Side-chain replacements in a nanobody directed at a Phyllobacterium immunity protein

Target, immunity protein 50 of a polymorphic toxin system: MIDNSQEYFSIKGIEYKGRFELNEIHDDQNGFLVIIEDENKVIYRIEWPEWVLSYRKCDESDRLLLIGELSEKDLLQYVFVECKNSKYIKWISEQKHGIELEDSKHIIISTSNDIIDVICYELPTISIVNGN

Starting nanobody: QVQLVESGGRLVQTGGSLRLSCAASGDISSIKAMGWFRQAPGKEREFVAAIRSLLGITYYADSVAGRFTISRDNAKNTVALQMNSLKPEDTAIYYCAALADGVSLPYEMYWGQGTQVTVSS

In silico complex, binder last:
Amino acid sequence: MIDNSQEYFSIKGIEYKGRFELNEIHDDQNGFLVIIEDENKVIYRIEWPEWVLSYRKCDESDRLLLIGELSEKDLLQYVFVECKNSKYIKWISEQKHGIELEDSKHIIISTSNDIIDVICYELPTISIVNGN
Amino acid sequence: QVQLVESGGRLVQTGGSLRLSCAASGDISSIKAMGWFRQAPGKEREFVAAIRSLLGITYYADSVAGRFTISRDNAKNTVALQMNSLKPEDTAIYYCAALADGVSLPYEMYWGQGTQVTVSS
Repeated sequence: MIDNSQEYFSIKGIEYKGRFELNEIHDDQNGFLVIIEDENKVIYRIEWPEWVLSYRKCDESDRLLLIGELSEKDLLQYVFVECKNSKYIKWISEQKHGIELEDSKHIIISTSNDIIDVICYELPTISIVNGN
Repeated sequence: QVQLVESGGRLVQTGGSLRLSCAASGDISSIKAMGWFRQAPGKEREFVAAIRSLLGITYYADSVAGRFTISRDNAKNTVALQMNSLKPEDTAIYYCAALADGVSLPYEMYWGQGTQVTVSS
């Protein structure tokens, strides 16, 4: 195993903070959509309109390694974190016969009930659903 | 609040075995997972092992897989780390960690004070 340590950063421009719950994940012909809800019941739509390269969803209790690292770096307040030197991206590159994914991003969405990793080329568009 | 108290760290010889214990107290109903991290001199803290509260699913760092075993007494919220076939590279301060529900944050991480493990040649 090559131990090139993964690095984690908040994401400029989408520095949302606080406790959110995951409501829905949609992966269909309209793209990739993650719906999260804050403590005031405000709904956020996190959208990639075409597609993402890969994603995974894990129960938060299965990610002690990640959460421990985020805690050590004082990143637990952020909903969106970027992972540099991503082992997940490296795994995808291996599946593509070693083709480098030079412009790809590893985005982590932290919610109180789930953690979602998304491999993509562009940051998502975030919009608030107006209930009025 | 959750408090974690580790015990069992000491000096052992290469190839030896050691069992660490960690007791949790306070708001233990909020704990979703417990585990162990370690920190060697001049290095960053690294993950060792974890066990989730529900179903008892375990996870191990590659460097310790097959040699270390994490276990949990759910009734007492105590975790143990059985360390076999110890190597000098396992020398570190071992920290118990607990992942809990957050209030204003999605999660809370609690850490113990650490217990020293030293593996001599």

Residues are numbered sequentially along each chain, without antibody-specific numbering. All structures and binding outcomes described here were computed, not measured.

The site comprised a helical stretch of the target from Glu60 to Lys73, with neighboring loops and strands around Arg19, Gln77 and Ser110 to Ile115. Nanobody framework residues Phe37, Phe47 and Trp111 covered target Leu64, Leu65 and Gly68. CDR1 and CDR2 met the acidic end of the helical stretch, while CDR3 reached target Ile67 and the loops. Each design was compared with the parent sequence, the best obtained up to that point. Replacements always refer to the nanobody.

(1) R52K/Y107W was predicted to destabilize the complex. In the parent, Arg52 formed salt bridges with target Asp59 and Asp62, and Tyr107 lay among target Glu60, Ile67 and Ile115. Lysine offers fewer hydrogen-bonding groups than arginine, and tryptophan needs more room than tyrosine. Either could have mattered, but the variant had no reliable pose to examine.

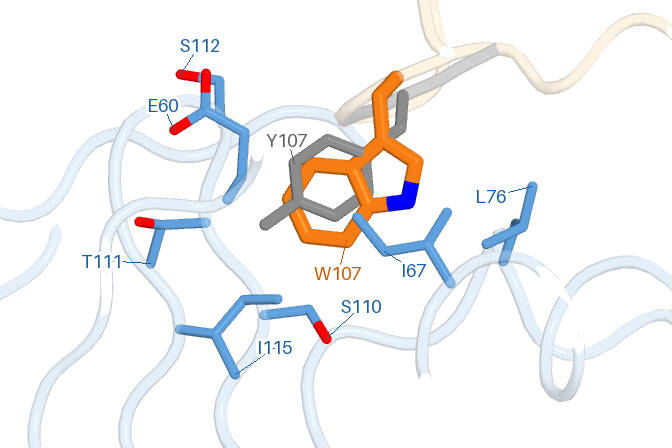
Y107W near target Glu60, Ile67 and Ile115, with the old side chain in gray, the new one in orange and target residues in blue. Only one of the repeated predictions is pictured each time, with dashes for its possible hydrogen bonds; the text follows the consensus of the predictions, so the two can differ.

(2) Y59N/G102N ranked far lower and could not be placed with confidence. Tyr59 had rested against target Asp62 and hydrogen-bonded to it, which the shorter asparagine might not manage. Gly102 had bonded to target Arg19 through its backbone, and any effect of adding a side chain there was unresolved.

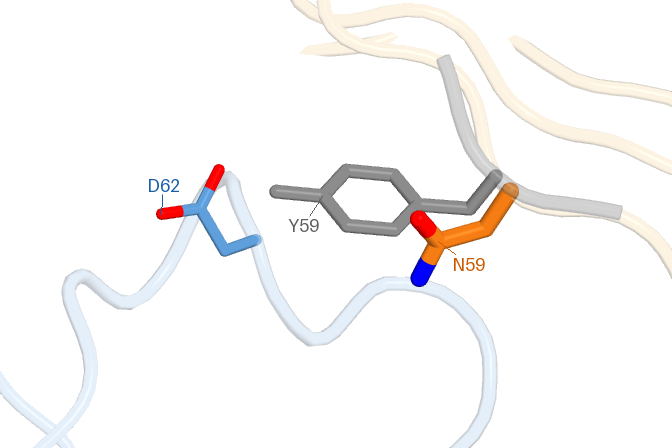
Y59N beside target Asp62.

(3) V103S/Y107H was predicted to stabilize the complex and became the parent sequence. His107 retained the tyrosine's contact with target Ile67 and its hydrogen bond to the Thr111 backbone, while adding hydrogen bonds to Glu60 and Ser110. A compact ring that can both donate and accept hydrogen bonds plausibly suited this partly polar pocket. Ser103, like the valine before it, only grazed the target, and Arg52 lost its salt bridge to target Asp59.

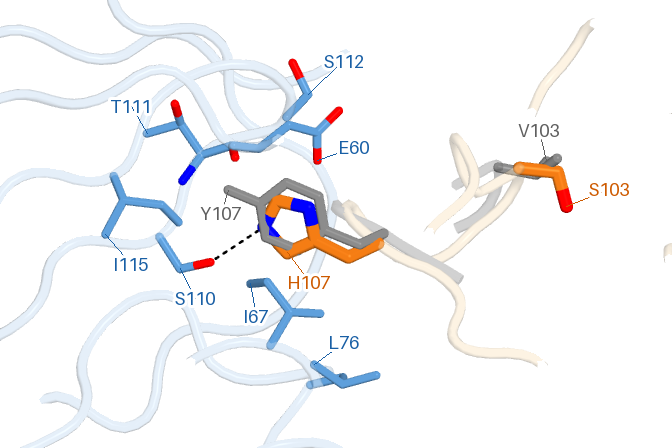
Y107H and V103S, with target Glu60, Ile67, Ser110 and Thr111.

(4) A33T/G102S/M109I ranked higher and was carried forward. Whereas Ala33 had made little contact in the parent, Thr33 hydrogen-bonded to the backbone of target Ser61 and leaned on Leu64, as befits a side chain bearing both hydroxyl and methyl groups. Ser102 preserved the backbone bond to target Arg19. Ile109 covered less surface than methionine but still met target Leu64 and Ile67. Nearby, Pro106 gained contact with target Gln77 and Ser110, although hydrogen bonds from Arg52 to Ser61 and from His107 to Thr111 were lost. No single replacement could be credited.

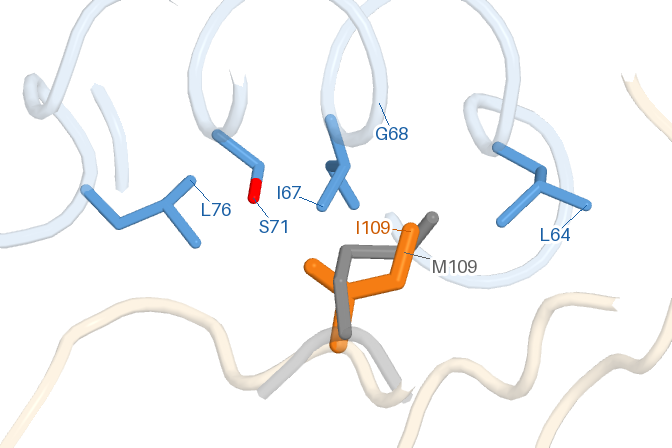
M109I facing target Leu64, Ile67 and Ser71.

(5) G35I/L105W/P106Q was predicted to be very harmful, and no dependable pose emerged. Gly35 had sat at the edge of target Leu64, where isoleucine may have lacked room. The other replacements altered neighboring CDR3 residues that had both contacted target Gln77, putting a bulky ring at one position and a flexible polar chain at the other.

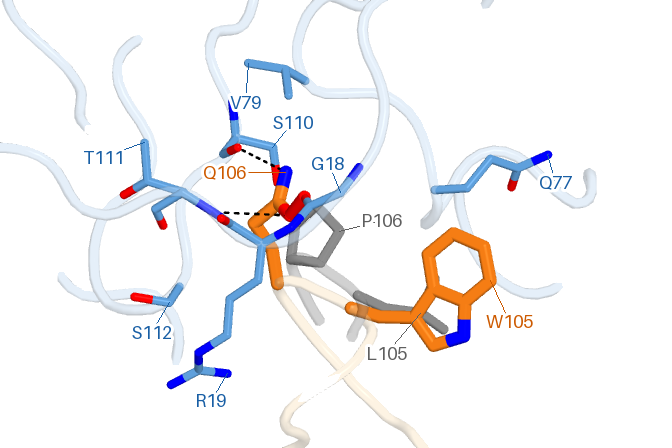
P106Q and L105W near target Gly18, Gln77 and Ser110.

(6) A50S/R52N/S102R ranked lower. Ser50 still contacted target Leu64, but Asn52 offered target Asp62 a neutral hydrogen bond in place of a salt bridge, probably a poorer match for an acidic patch. Arg102 found no stable partner, and the backbone bond to target Arg19 passed to Ser103. Pro106 and His107 also stopped resting against target Ser110.

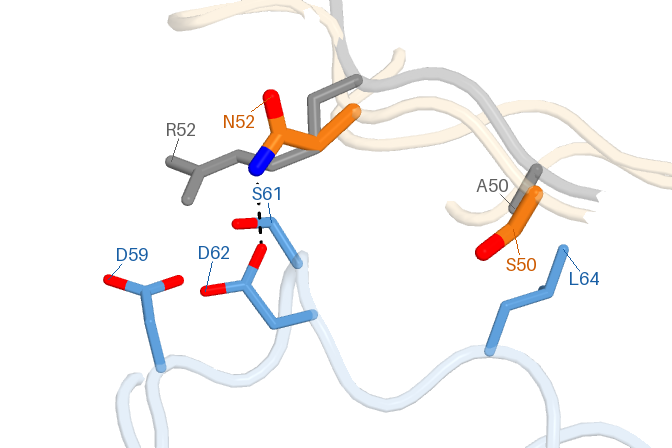
R52N and A50S, with target Ser61, Asp62 and Leu64.

(7) L105G/I109T was predicted to destabilize the complex strongly, leaving its arrangement uncertain. Glycine removed the side chain that had met target Gln77 and may have loosened CDR3. Threonine resembles isoleucine in its branching but is smaller and polar, and so seemed less suited to target Leu64 and Ile67.

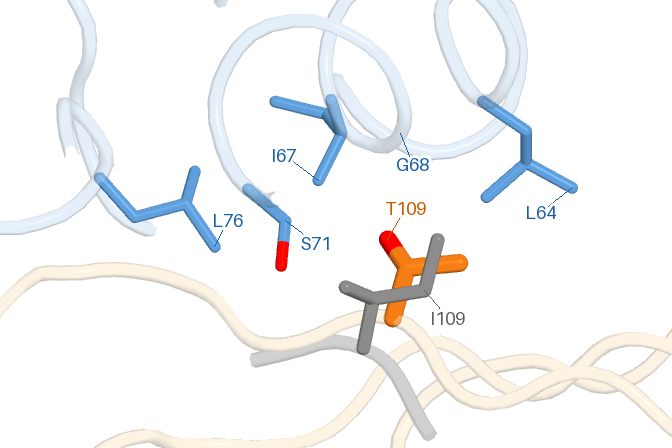
I109T opposite target Leu64 and Ile67.

(8) L105S/I109F ranked about level with the parent sequence, which was retained. Ser105 gave up the contact with target Gln77, while Phe109 covered Leu64 and Ile67 and extended to Gly68 and Ser71. Some contact of Pro106 and His107 with the target strands was lost. Gains and losses may have canceled, but position 109 appeared able to accommodate a larger hydrophobic residue.

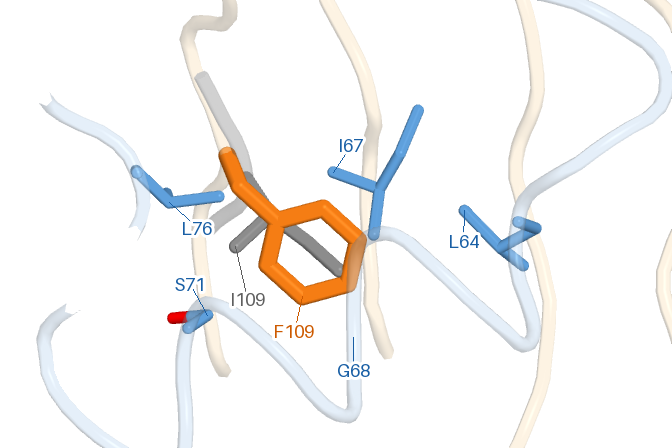
I109F against target Leu64, Ile67, Gly68 and Ser71.

(9) S102R/L105T was predicted to be harmful. Arg102 kept the backbone bond to target Arg19, but Thr105 no longer reached Gln77, and Ile109 slipped off Leu64. Both designs containing Arg102 ranked lower, possibly because its positive charge lay near target Arg19, although neither tested it alone.

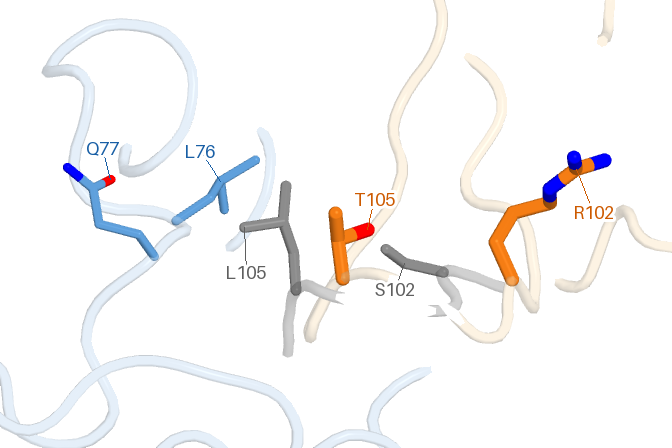
L105T and S102R, with target Leu76 and Gln77.

(10) L99A/D101N ranked much lower and yielded no trustworthy pose. Asparagine removed a negative charge that had sat close to target Glu60, which would ordinarily be expected to help. Alanine, however, removed most of the side chain that had lain against Glu60 and Ile67, making lost packing the likelier explanation.

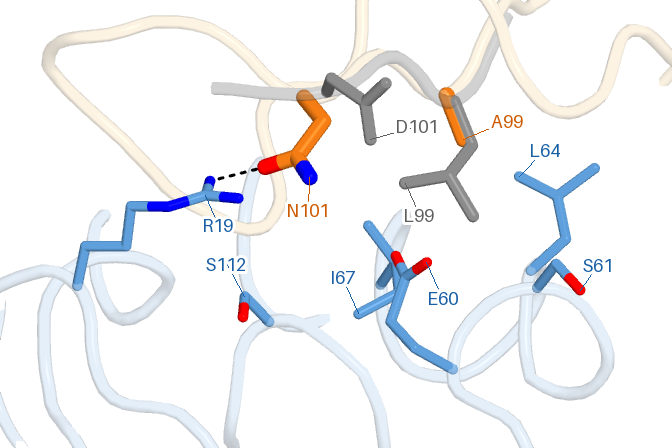
L99A and D101N near target Glu60, Leu64 and Ile67.

(11) K32R/S103Y/S104N was predicted to be strongly destabilizing. Lys32 had formed a salt bridge with target Glu60 and a hydrogen bond to the Ser112 backbone. Arg32 made neither and merely brushed target Ser61, suggesting that positive charge was insufficient without the appropriate geometry. Tyr103 and Asn104 remained as peripheral as the serines they replaced.

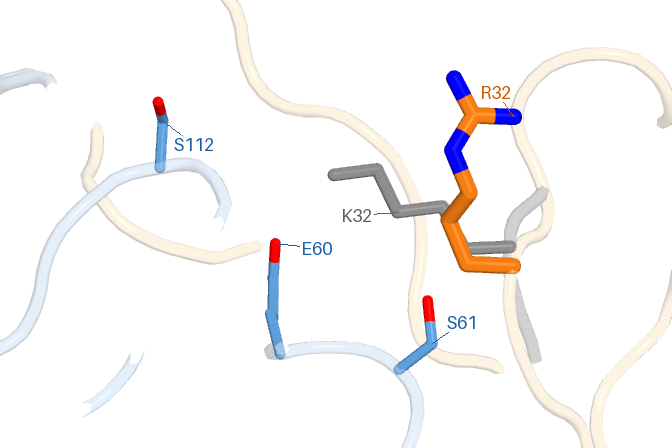
K32R with target Glu60, Ser61 and Ser112.

(12) S104L/I109E ranked far below the parent sequence, with no well-defined binding mode. Ser104 had only skirted target Arg19 and Glu39, a charged surface with little to offer leucine. Glu109 would have placed a carboxylate against target Leu64 and Ile67, probably at a considerable cost in desolvation.

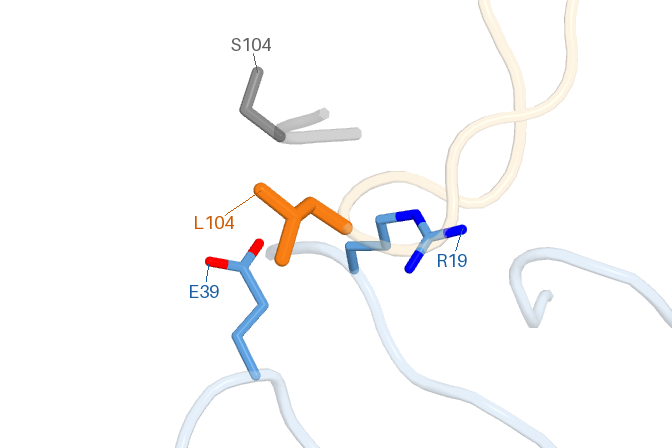
S104L near target Arg19 and Glu39, with the variant laid onto the parent's pose.

(13) T33N/I109S was predicted to be highly harmful, and its contacts could not be assigned. Asparagine can form hydrogen bonds but lacks the methyl group of Thr33, which had adjoined target Leu64. Serine would have left the Leu64 and Ile67 surface poorly covered. Threonine, glutamate and serine at position 109 had thus all accompanied large predicted losses, though always with another replacement.

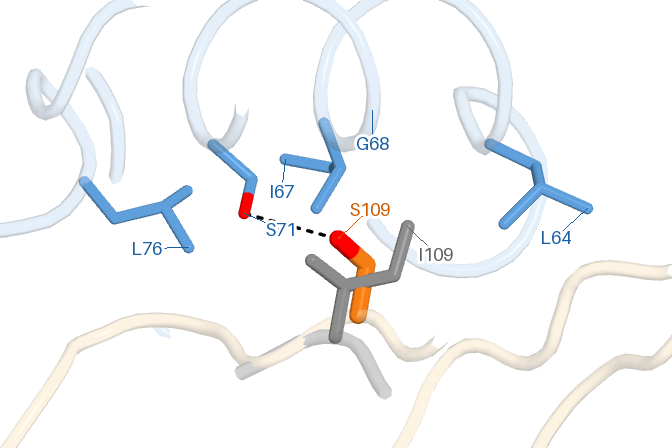
I109S opposite target Leu64 and Ile67.

(14) L99W/P106L ranked much lower, and the nanobody could not be positioned reliably. Tryptophan may have been too large for the space Leu99 occupied beside target Glu60 and Ile67. Leu106 removed the proline ring that had met target Gly18, Gln77 and Ser110, and its share of the loss was unknown.

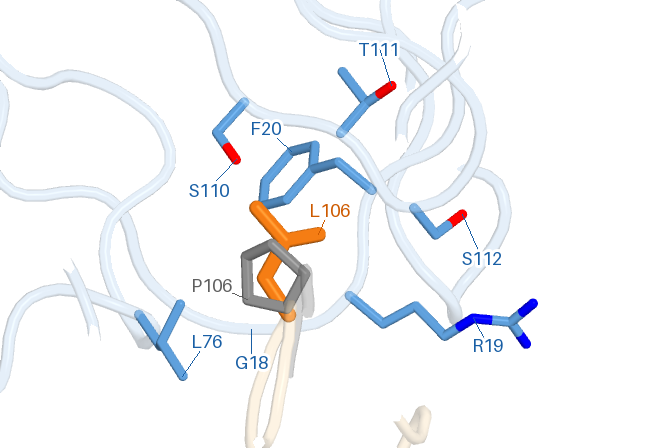
P106L near target Gly18, Phe20 and Ser110.

(15) S102G/H107Y, which restored the starting residues at both positions, was predicted to destabilize the complex markedly. Gly102 still bonded to target Arg19. Tyr107 filled the pocket and bonded to the target Thr111 backbone but lacked the histidine's hydrogen bonds to Glu60 and Ser110. Pro106 also lost contact with target Gly18 and Gln77, and Leu99 with Glu60. Together with design 3, this supported a preference for histidine without isolating it.

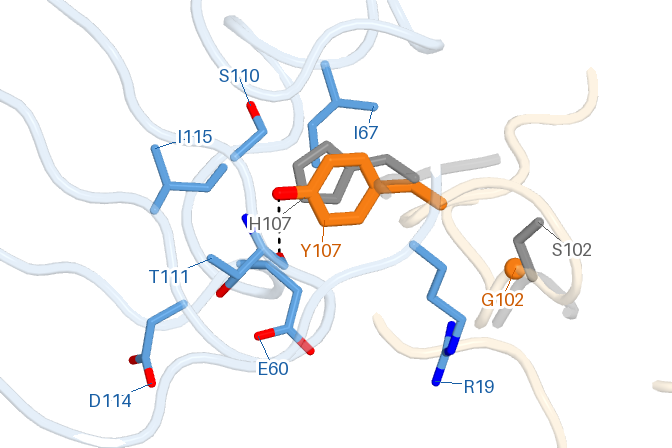
H107Y and S102G, with target Arg19, Glu60, Ser110 and Thr111.

(16) L105F/P106I was predicted to stabilize the complex and was adopted. Phe105 left target Gln77 and made only glancing contacts. Ile106 settled against target Phe20, Tyr78, Val79, Ser110 and Thr111, and its backbone hydrogen-bonded to Ser112. Unlike proline, isoleucine has a backbone NH available, and its branched side chain plausibly suited this largely hydrophobic recess. Leucine here had accompanied a large loss in design 14, but L99W may have been responsible. Elsewhere, His107 reached target Leu76, and Asp101 no longer lay close to Glu60.

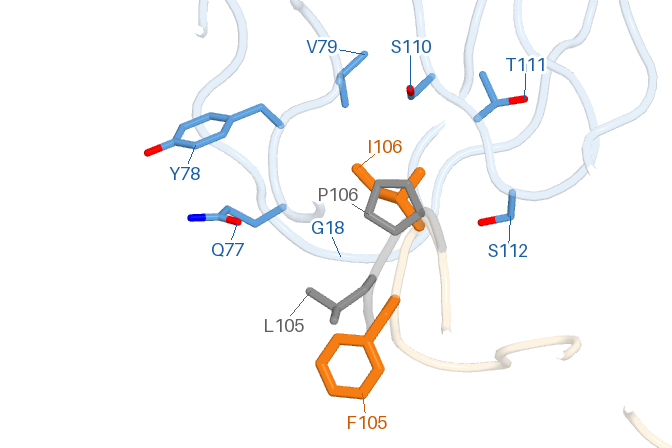
P106I and L105F, with target Tyr78, Val79, Ser110 and Ser112.

Design 16 was the best overall. It carried A33T/G102S/V103S/L105F/P106I/Y107H/M109I and ranked far above the starting nanobody, with a moderately confident predicted interface.

Final nanobody: QVQLVESGGRLVQTGGSLRLSCAASGDISSIKTMGWFRQAPGKEREFVAAIRSLLGITYYADSVAGRFTISRDNAKNTVALQMNSLKPEDTAIYYCAALADSSSFIHEIYWGQGTQVTVSS

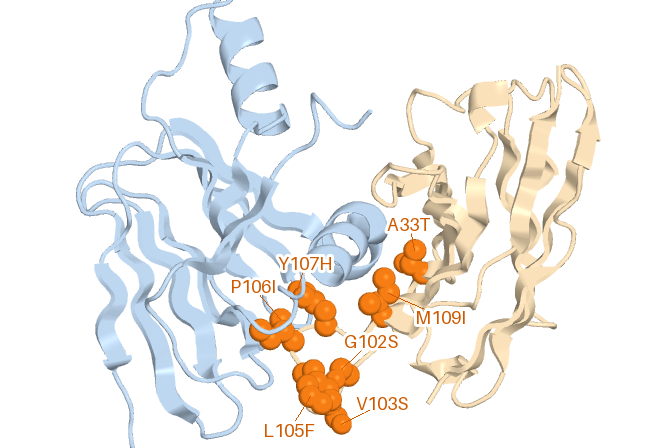
The final complex, with the target in pale blue, the nanobody in pale orange and side chains differing from the start as orange spheres.

Although every design combined replacements, the predictions favored a consistent pattern. The target's Leu64 to Gly68 surface called for hydrophobic cover from nanobody Phe37, Phe47, Leu99 and Trp111, with a nonpolar residue such as isoleucine at 109. Its acidic patch was best met by Lys32 at Glu60 and by Arg52 and Tyr59 at Asp62, with Thr33 bonding to the Ser61 backbone. Framework Glu44 and Arg45, never varied, paired with target Lys73 and Glu72. In CDR3, the predictions favored histidine at 107, bridging target Glu60 and Ser110, and isoleucine at 106, against target Phe20, Tyr78 and Val79. Positions 103 to 105 ended with little direct contact. They disfavored polar or charged residues at 109, much smaller or larger residues at 99, bigger rings at 107, arginine at 102, and even charge-conserving replacements of Lys32 or Arg52.